User: The target is a cyclic nucleotide-binding domain-containing protein from unclassified Elusimicrobiota.

Target sequence: MNKLPLTDADTVLFTHVVKKINFFASMNMGLLEKILARINYYQYSAGEKVCKQGDPGDAFYVIGEGKLAVSIREAFLFSRTLATLSPGDCFGEMALLDRKPRNATVTSAEPSKVFVLTVEQFDQVLAENPAFKQEMKRLANDRQFEIDHKK

Starting nanobody, numbered sequentially: QVQLQESGGGSVQPGGSLTLSCAASGYSIFVDLGGWFRQAPGKENEGVAAIEVIEGDTTYADSVKGRFTISRDNAKDTVYLRMNSLKPEDTAIYYCASQRLFIGYLRIETYWGQGTQVTVSS

Backbone model:
């Protein structure tokens, strides 16, 4: 993967996507700017793994360009693609809030550009904003409940 | 709170047929994949058949191709395994399973039934 510079269009895309998630939608523009100053934008080649099954849950991802495939490998029957992700989709946001071991693999299906926000980068922003850090736990519990009960 | 419940197991003679069913209790659990695994005494678990819930694509172990058919009824949140031309080597505990992707966690959760015994004896 190769690091890319962020354009104004890239930052608009990122902001639009993350505003669908309650704890990002609750951030003022000052906090969002601090996140944008730290976030990385990477290009992945076709077939390159973005996330591996068994990795620690330590980053949030937003697809800017291309297509990603989410899969699991079964040791005794099959490996299957369970979802494809397109520009404007995101995944792994719960890593910012609650680290659970990942067991899915995410592979770049074609050349793709992906925003990556690590837990470390996000924690740096929260350390500068303690009041929001407290509120975010409440918002995260709401997001957790929604995800757990979605059909 | 979500439970999978198998039914339809039992004893048959070689060449016989059985149909297993697996239904979820509570809210819907067959969202991404439904499937059947089996474990014979002294053997490791093996996948038998799987079905993609939305598109209906199926996969079978080589040992059961042409004899077993997996199907689904999404309105009932139920997955079926029709087993024909049963052989003694098909004797096992059969477990249904559901696999769901939680994209926010990058986790796939597997939900298992309690198992149902299928015995094929001459």

Expert: Every structure and binding effect described here is predicted by computation, not measured.

User: The first step makes the nanobody replacements Q99R and F102E, in CDR3. What happens?

Expert: Predicted affinity is about unchanged, so the starting design remains the baseline. R99 turns a faint contact with target E74 into a salt bridge, while E102 loses a marginal touch on target I147. Binder E52 also loses its salt bridge to target R80, possibly offsetting the gain.

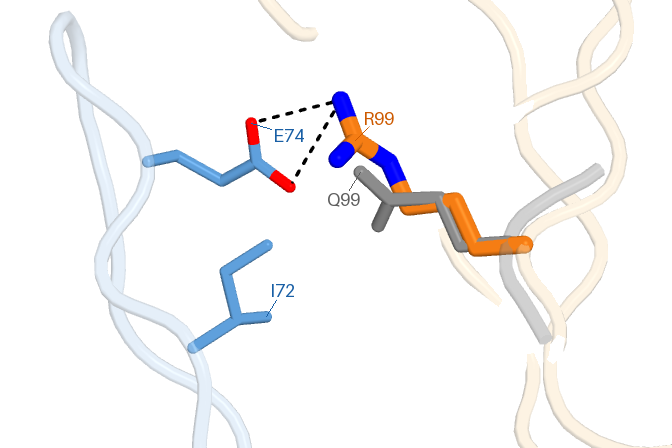
Q99R near target I72 and E74, with the old side chain gray, the new one orange and target residues blue. Throughout, dashed lines are the polar contacts of just the one model drawn; the text goes by what most predictions agree on, which may be fewer bonds.

User: What about L33Y in CDR1, with I103A?

Expert: This design is less likely to bind, by the model, and is dropped. L33 lay against target R80 and L82, and I103 against target V70, L85 and F91. The variant cannot be placed reliably, so crowding by tyrosine or a cavity left by alanine are only guesses.

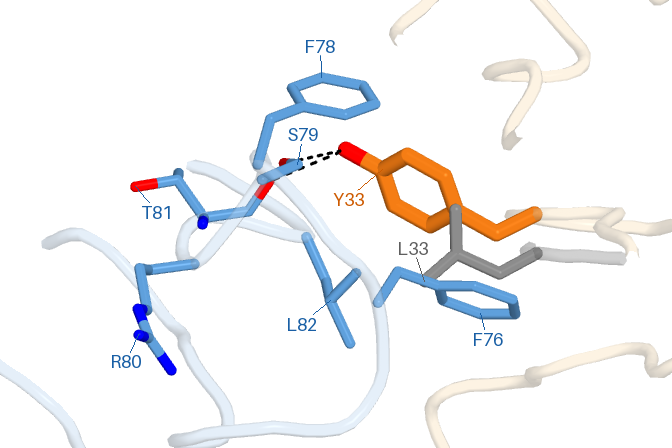
L33Y beside target R80 and L82.

User: And I103L with R107W?

Expert: Predicted affinity increases, making this the baseline. L103 gives up target V70 but keeps L85, F91 and the backbone hydrogen bond to G92. R107 touched target K100 and hydrogen-bonded to the P101 backbone; W107 instead lies along target P101, R102 and N103. Its broad ring may suit that loop, though either replacement could be responsible.

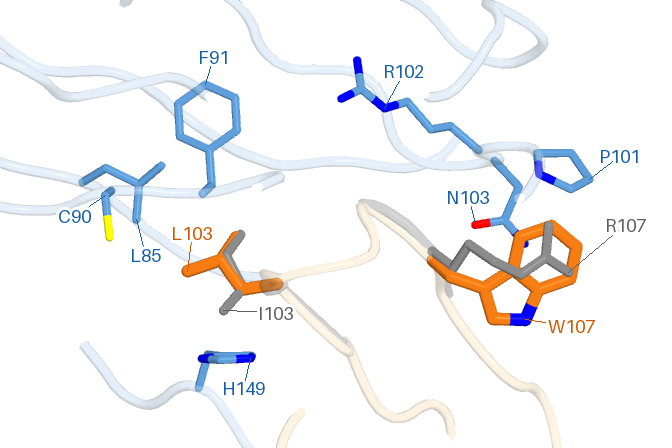
I103L and R107W among target L85, F91 and P101 to N103.

User: How do G104S and I108V fare?

Expert: Predicted affinity holds level, and the baseline stays. S104 retains glycine's backbone hydrogen bonds to target E93 and M94 and adds side-chain contact with E93. The shorter V108 loses target A104, the nanobody shifts, and binder L106 loses its backbone bond to that same alanine.

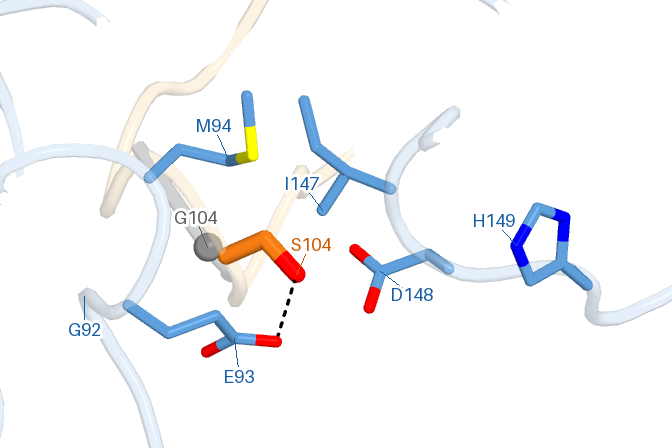
G104S beside target E93 and M94.

User: Suppose the step is G104L with Y105F?

Expert: It is predicted to destabilize the complex greatly, and is discarded. G104 bonded to the target backbone at E93 and M94, while Y105 rested against target M94 and K100. Leucine may crowd that close approach, but no trustworthy arrangement emerges to show it.

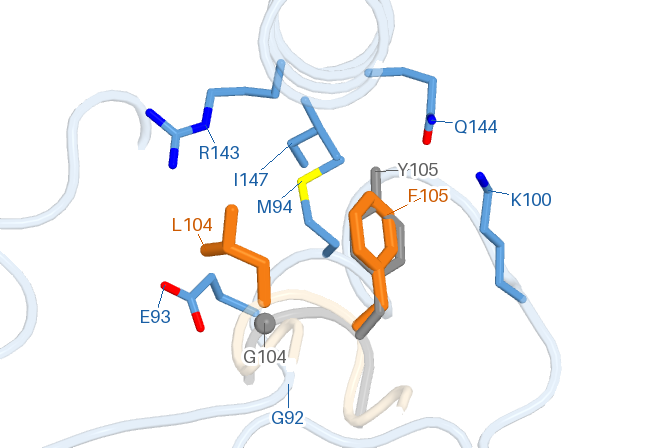
G104L and Y105F near target E93, M94 and K100.

User: What does Y105F do alongside D32Y in CDR1?

Expert: Predicted affinity decreases, so neither is kept. F105 meets target M94 and K100 as tyrosine did, and Y32 grazes target L82 as aspartate did. The contacts don't explain the decline.

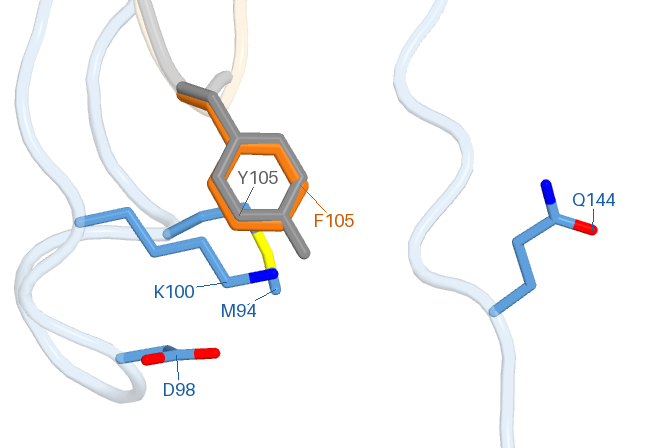
Y105F beside target M94 and K100.

User: And E52D in CDR2, with I108V?

Expert: The design is about as likely to bind, by the model, and the baseline stands. D52, like glutamate, only brushes target R80 and T81. V108 loses target A104 but keeps I72, L82 and its backbone hydrogen bond to N103, apparently enough for this hydrophobic spot.

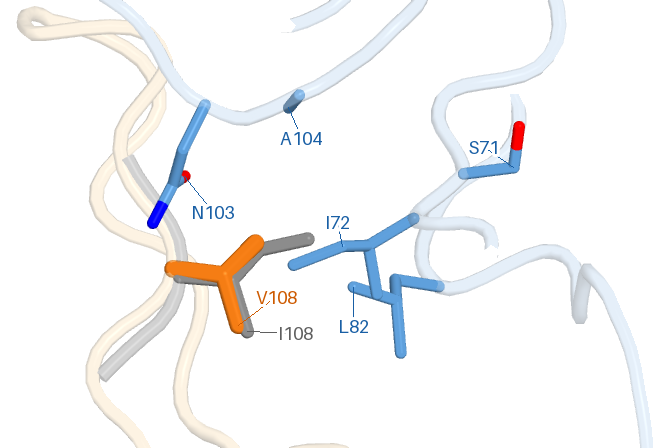
I108V among target I72, L82 and A104.

User: What comes of V31I with G104L?

Expert: The pair is predicted to destabilize the complex and is set aside. CDR1 position 31 makes no lasting target contact either way. L104 keeps the backbone bonds and adds side-chain contact with target E93 and M94. Bulk there may be a strain, though the contacts show no obvious penalty.

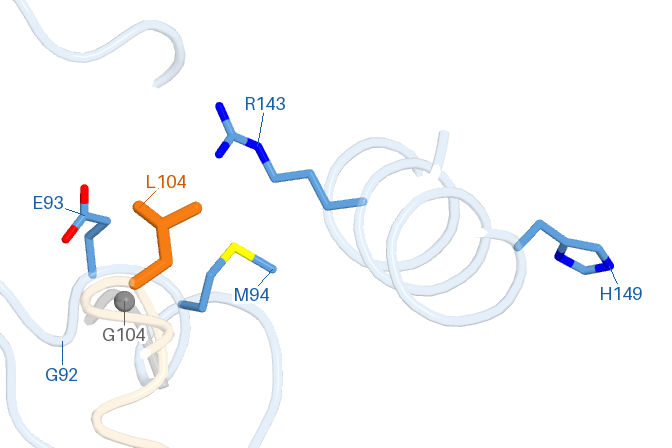
G104L beside target E93 and M94.

User: How about G104I with W107T?

Expert: Predicted affinity falls, leaving the baseline in place. I104 adds contacts with target G92, E93, M94 and I147, but T107 only skims the loop that tryptophan covered. Binder L106 also loses its backbone bonds to target N103 and A104, suggesting a less well seated CDR3.

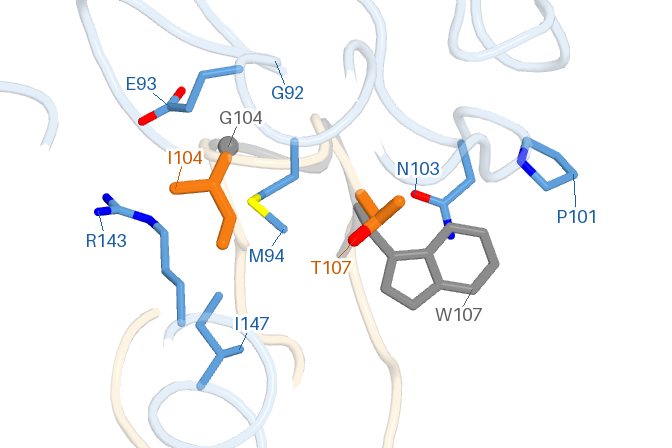
G104I and W107T near target E93, M94, P101 and N103.

User: And Y105E with I108V?

Expert: The predicted stability of the complex hardly changes, and neither is adopted. E105 keeps target M94 but loses K100, and V108 again loses target A104. An aromatic ring at 105 seems dispensable.

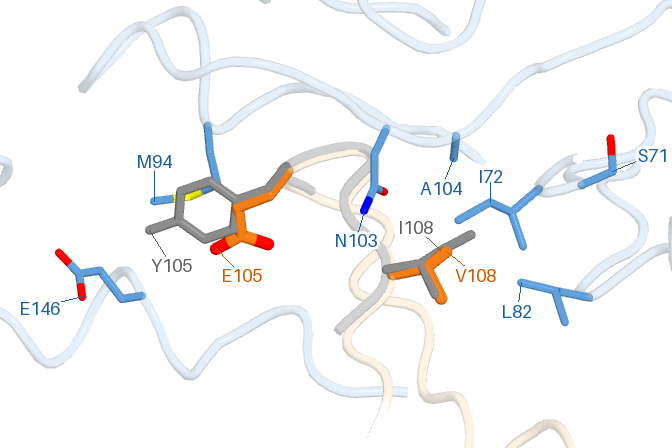
Y105E and I108V near target M94, I72 and L82.

User: What follows from L103I with G104I?

Expert: The nanobody is far less likely to bind, by the model, so both are dropped. The old residues bonded to the target backbone from G92 to M94; the variant has no dependable placement. Isoleucine at 103 was accommodated in the starting design, which casts suspicion on I104 or on adjacent branched side chains.

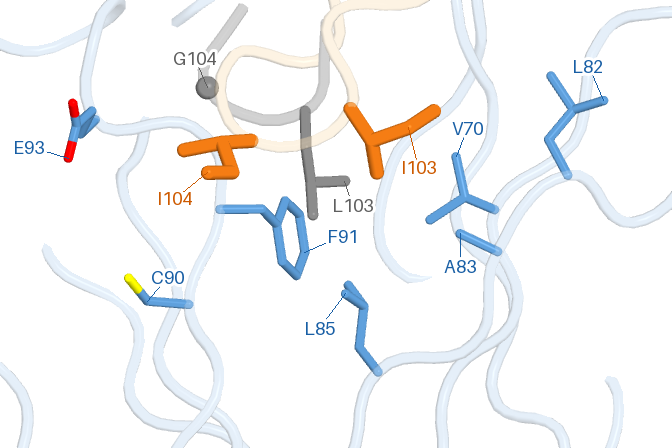
L103I and G104I near target L85, F91 and E93.

User: What about D32A with Q99K?

Expert: They are predicted to stabilize the complex, and join the baseline. Q99 touched target F76; K99 forms a salt bridge with target E74 and leans on L77. A32 gives up a faint contact with target L82. The nanobody shifts, bringing its L33 onto target L77 and its T59 onto F76. Charge pairing plausibly helps, but arginine made that bridge without a net gain, and removing aspartate may matter too.

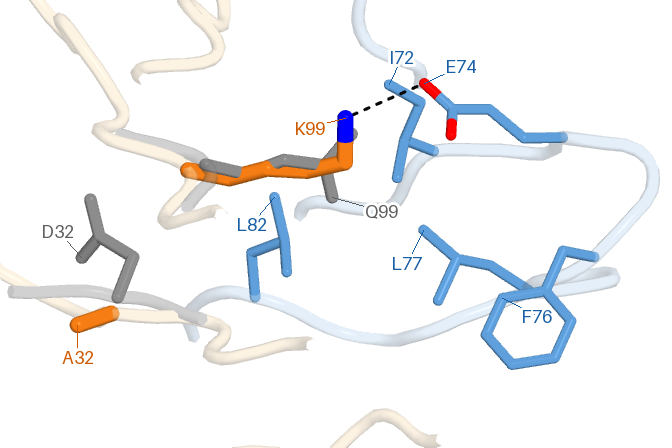
D32A and Q99K near target E74, L77 and L82.

User: And L33A with K99V?

Expert: Predicted affinity decreases; the baseline keeps L33 and K99. A33 loses target L77 and scarcely reaches L82. V99 touches target L82 but gives up L77 and the E74 salt bridge, and the nanobody moves. Both side chains seem too short to hold this patch.

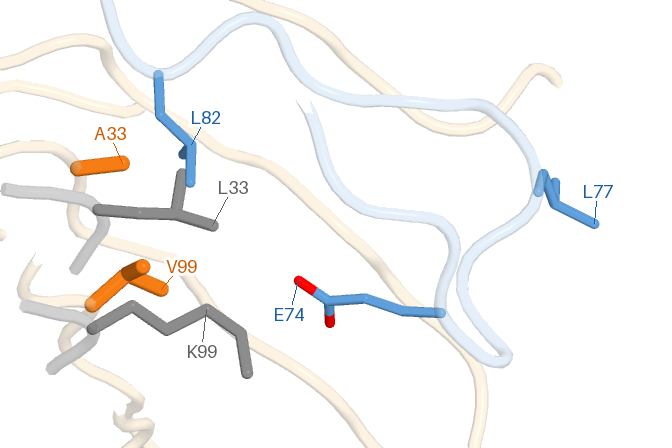
L33A and K99V near target E74, L77 and L82.

User: How does E52V do with G104S?

Expert: This design is more likely to bind, by the model, and becomes the baseline. V52 still touches target R80, but loses the salt bridge E52 had regained and a hydrogen bond to the target T81 backbone. Nearby, binder I54 gains target L82 and A83. S104 keeps the backbone bonds and adds contact with target E93 and H149. Serine brought no net gain alongside I108V, so valine or the combination may be responsible.

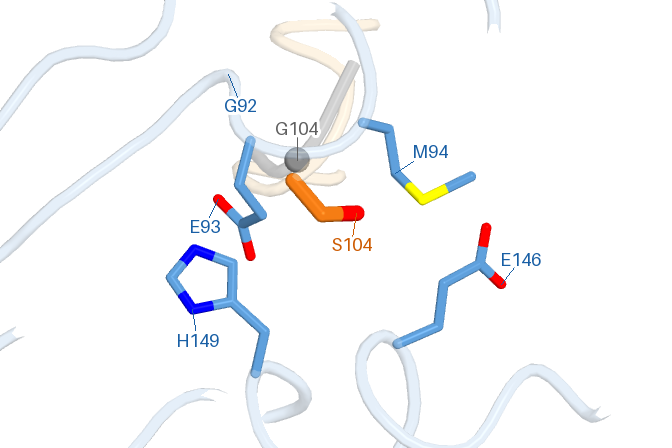
G104S near target E93, M94 and H149.

User: What happens with I29Q and K99Y?

Expert: Predicted affinity decreases sharply, and both are rejected. CDR1 position 29 has no steady hold on the target before or after. K99 lay against target I72 and L77 and paired with E74; uncharged Y99 merely grazes E74 and A75. The nanobody shifts and its L33, F37 and I54 lose hydrophobic contacts, suggesting lysine helps position it.

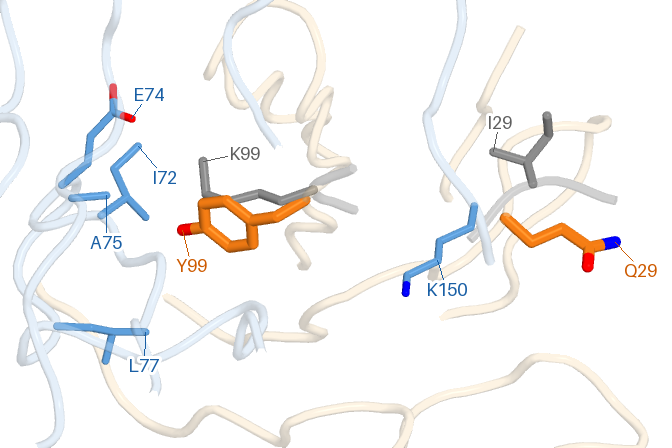
I29Q and K99Y, with target I72, E74 and L77.

User: And I54Y with K99N?

Expert: They are predicted to destabilize the complex severely, so the baseline is retained. Y54 loses isoleucine's contacts with target L82 and A83. Short, neutral N99 touches target L82 instead of I72, L77 and E74. Binder L106 regains backbone bonds to target N103 and A104, apparently without making up for these losses.

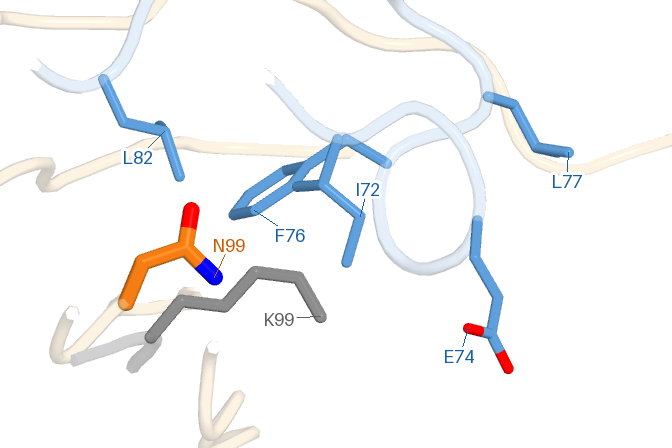
K99N near target E74, L77 and L82.

User: Which design is best overall, and what does this target want?

Expert: The best carries D32A, E52V, Q99K, I103L, G104S and R107W. It is far more likely to bind than the starting design, by the model, with moderate confidence in its interface.

Final sequence: QVQLQESGGGSVQPGGSLTLSCAASGYSIFVALGGWFRQAPGKENEGVAAIVVIEGDTTYADSVKGRFTISRDNAKDTVYLRMNSLKPEDTAIYYCASKRLFLSYLWIETYWGQGTQVTVSS

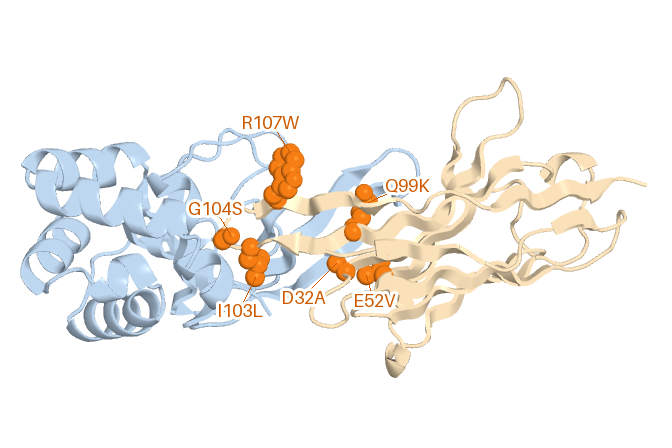
The final complex, with the target pale blue, the nanobody pale orange and changed side chains as orange spheres.

Replacements came in pairs, so individual roles are inferred. The predictions favor an interface carried mainly by CDR3: lysine at 99 reaching target E74 and L77, leucine at 103 against target L85 and F91, glycine or serine at 104 bonding to the target backbone, and tryptophan at 107 along target P101 to N103. Binder L106, never varied, sits against target F91 and V106. Position 108 accepts isoleucine or valine, and 105 tolerates glutamate.

Outside CDR3, they favor aliphatic side chains at 33, 52 and 54, covering target L77, R80, L82 and A83, with alanine at 32. They disfavor leucine or isoleucine at 104, trading K99 for a neutral residue, and alanine or tyrosine at 33.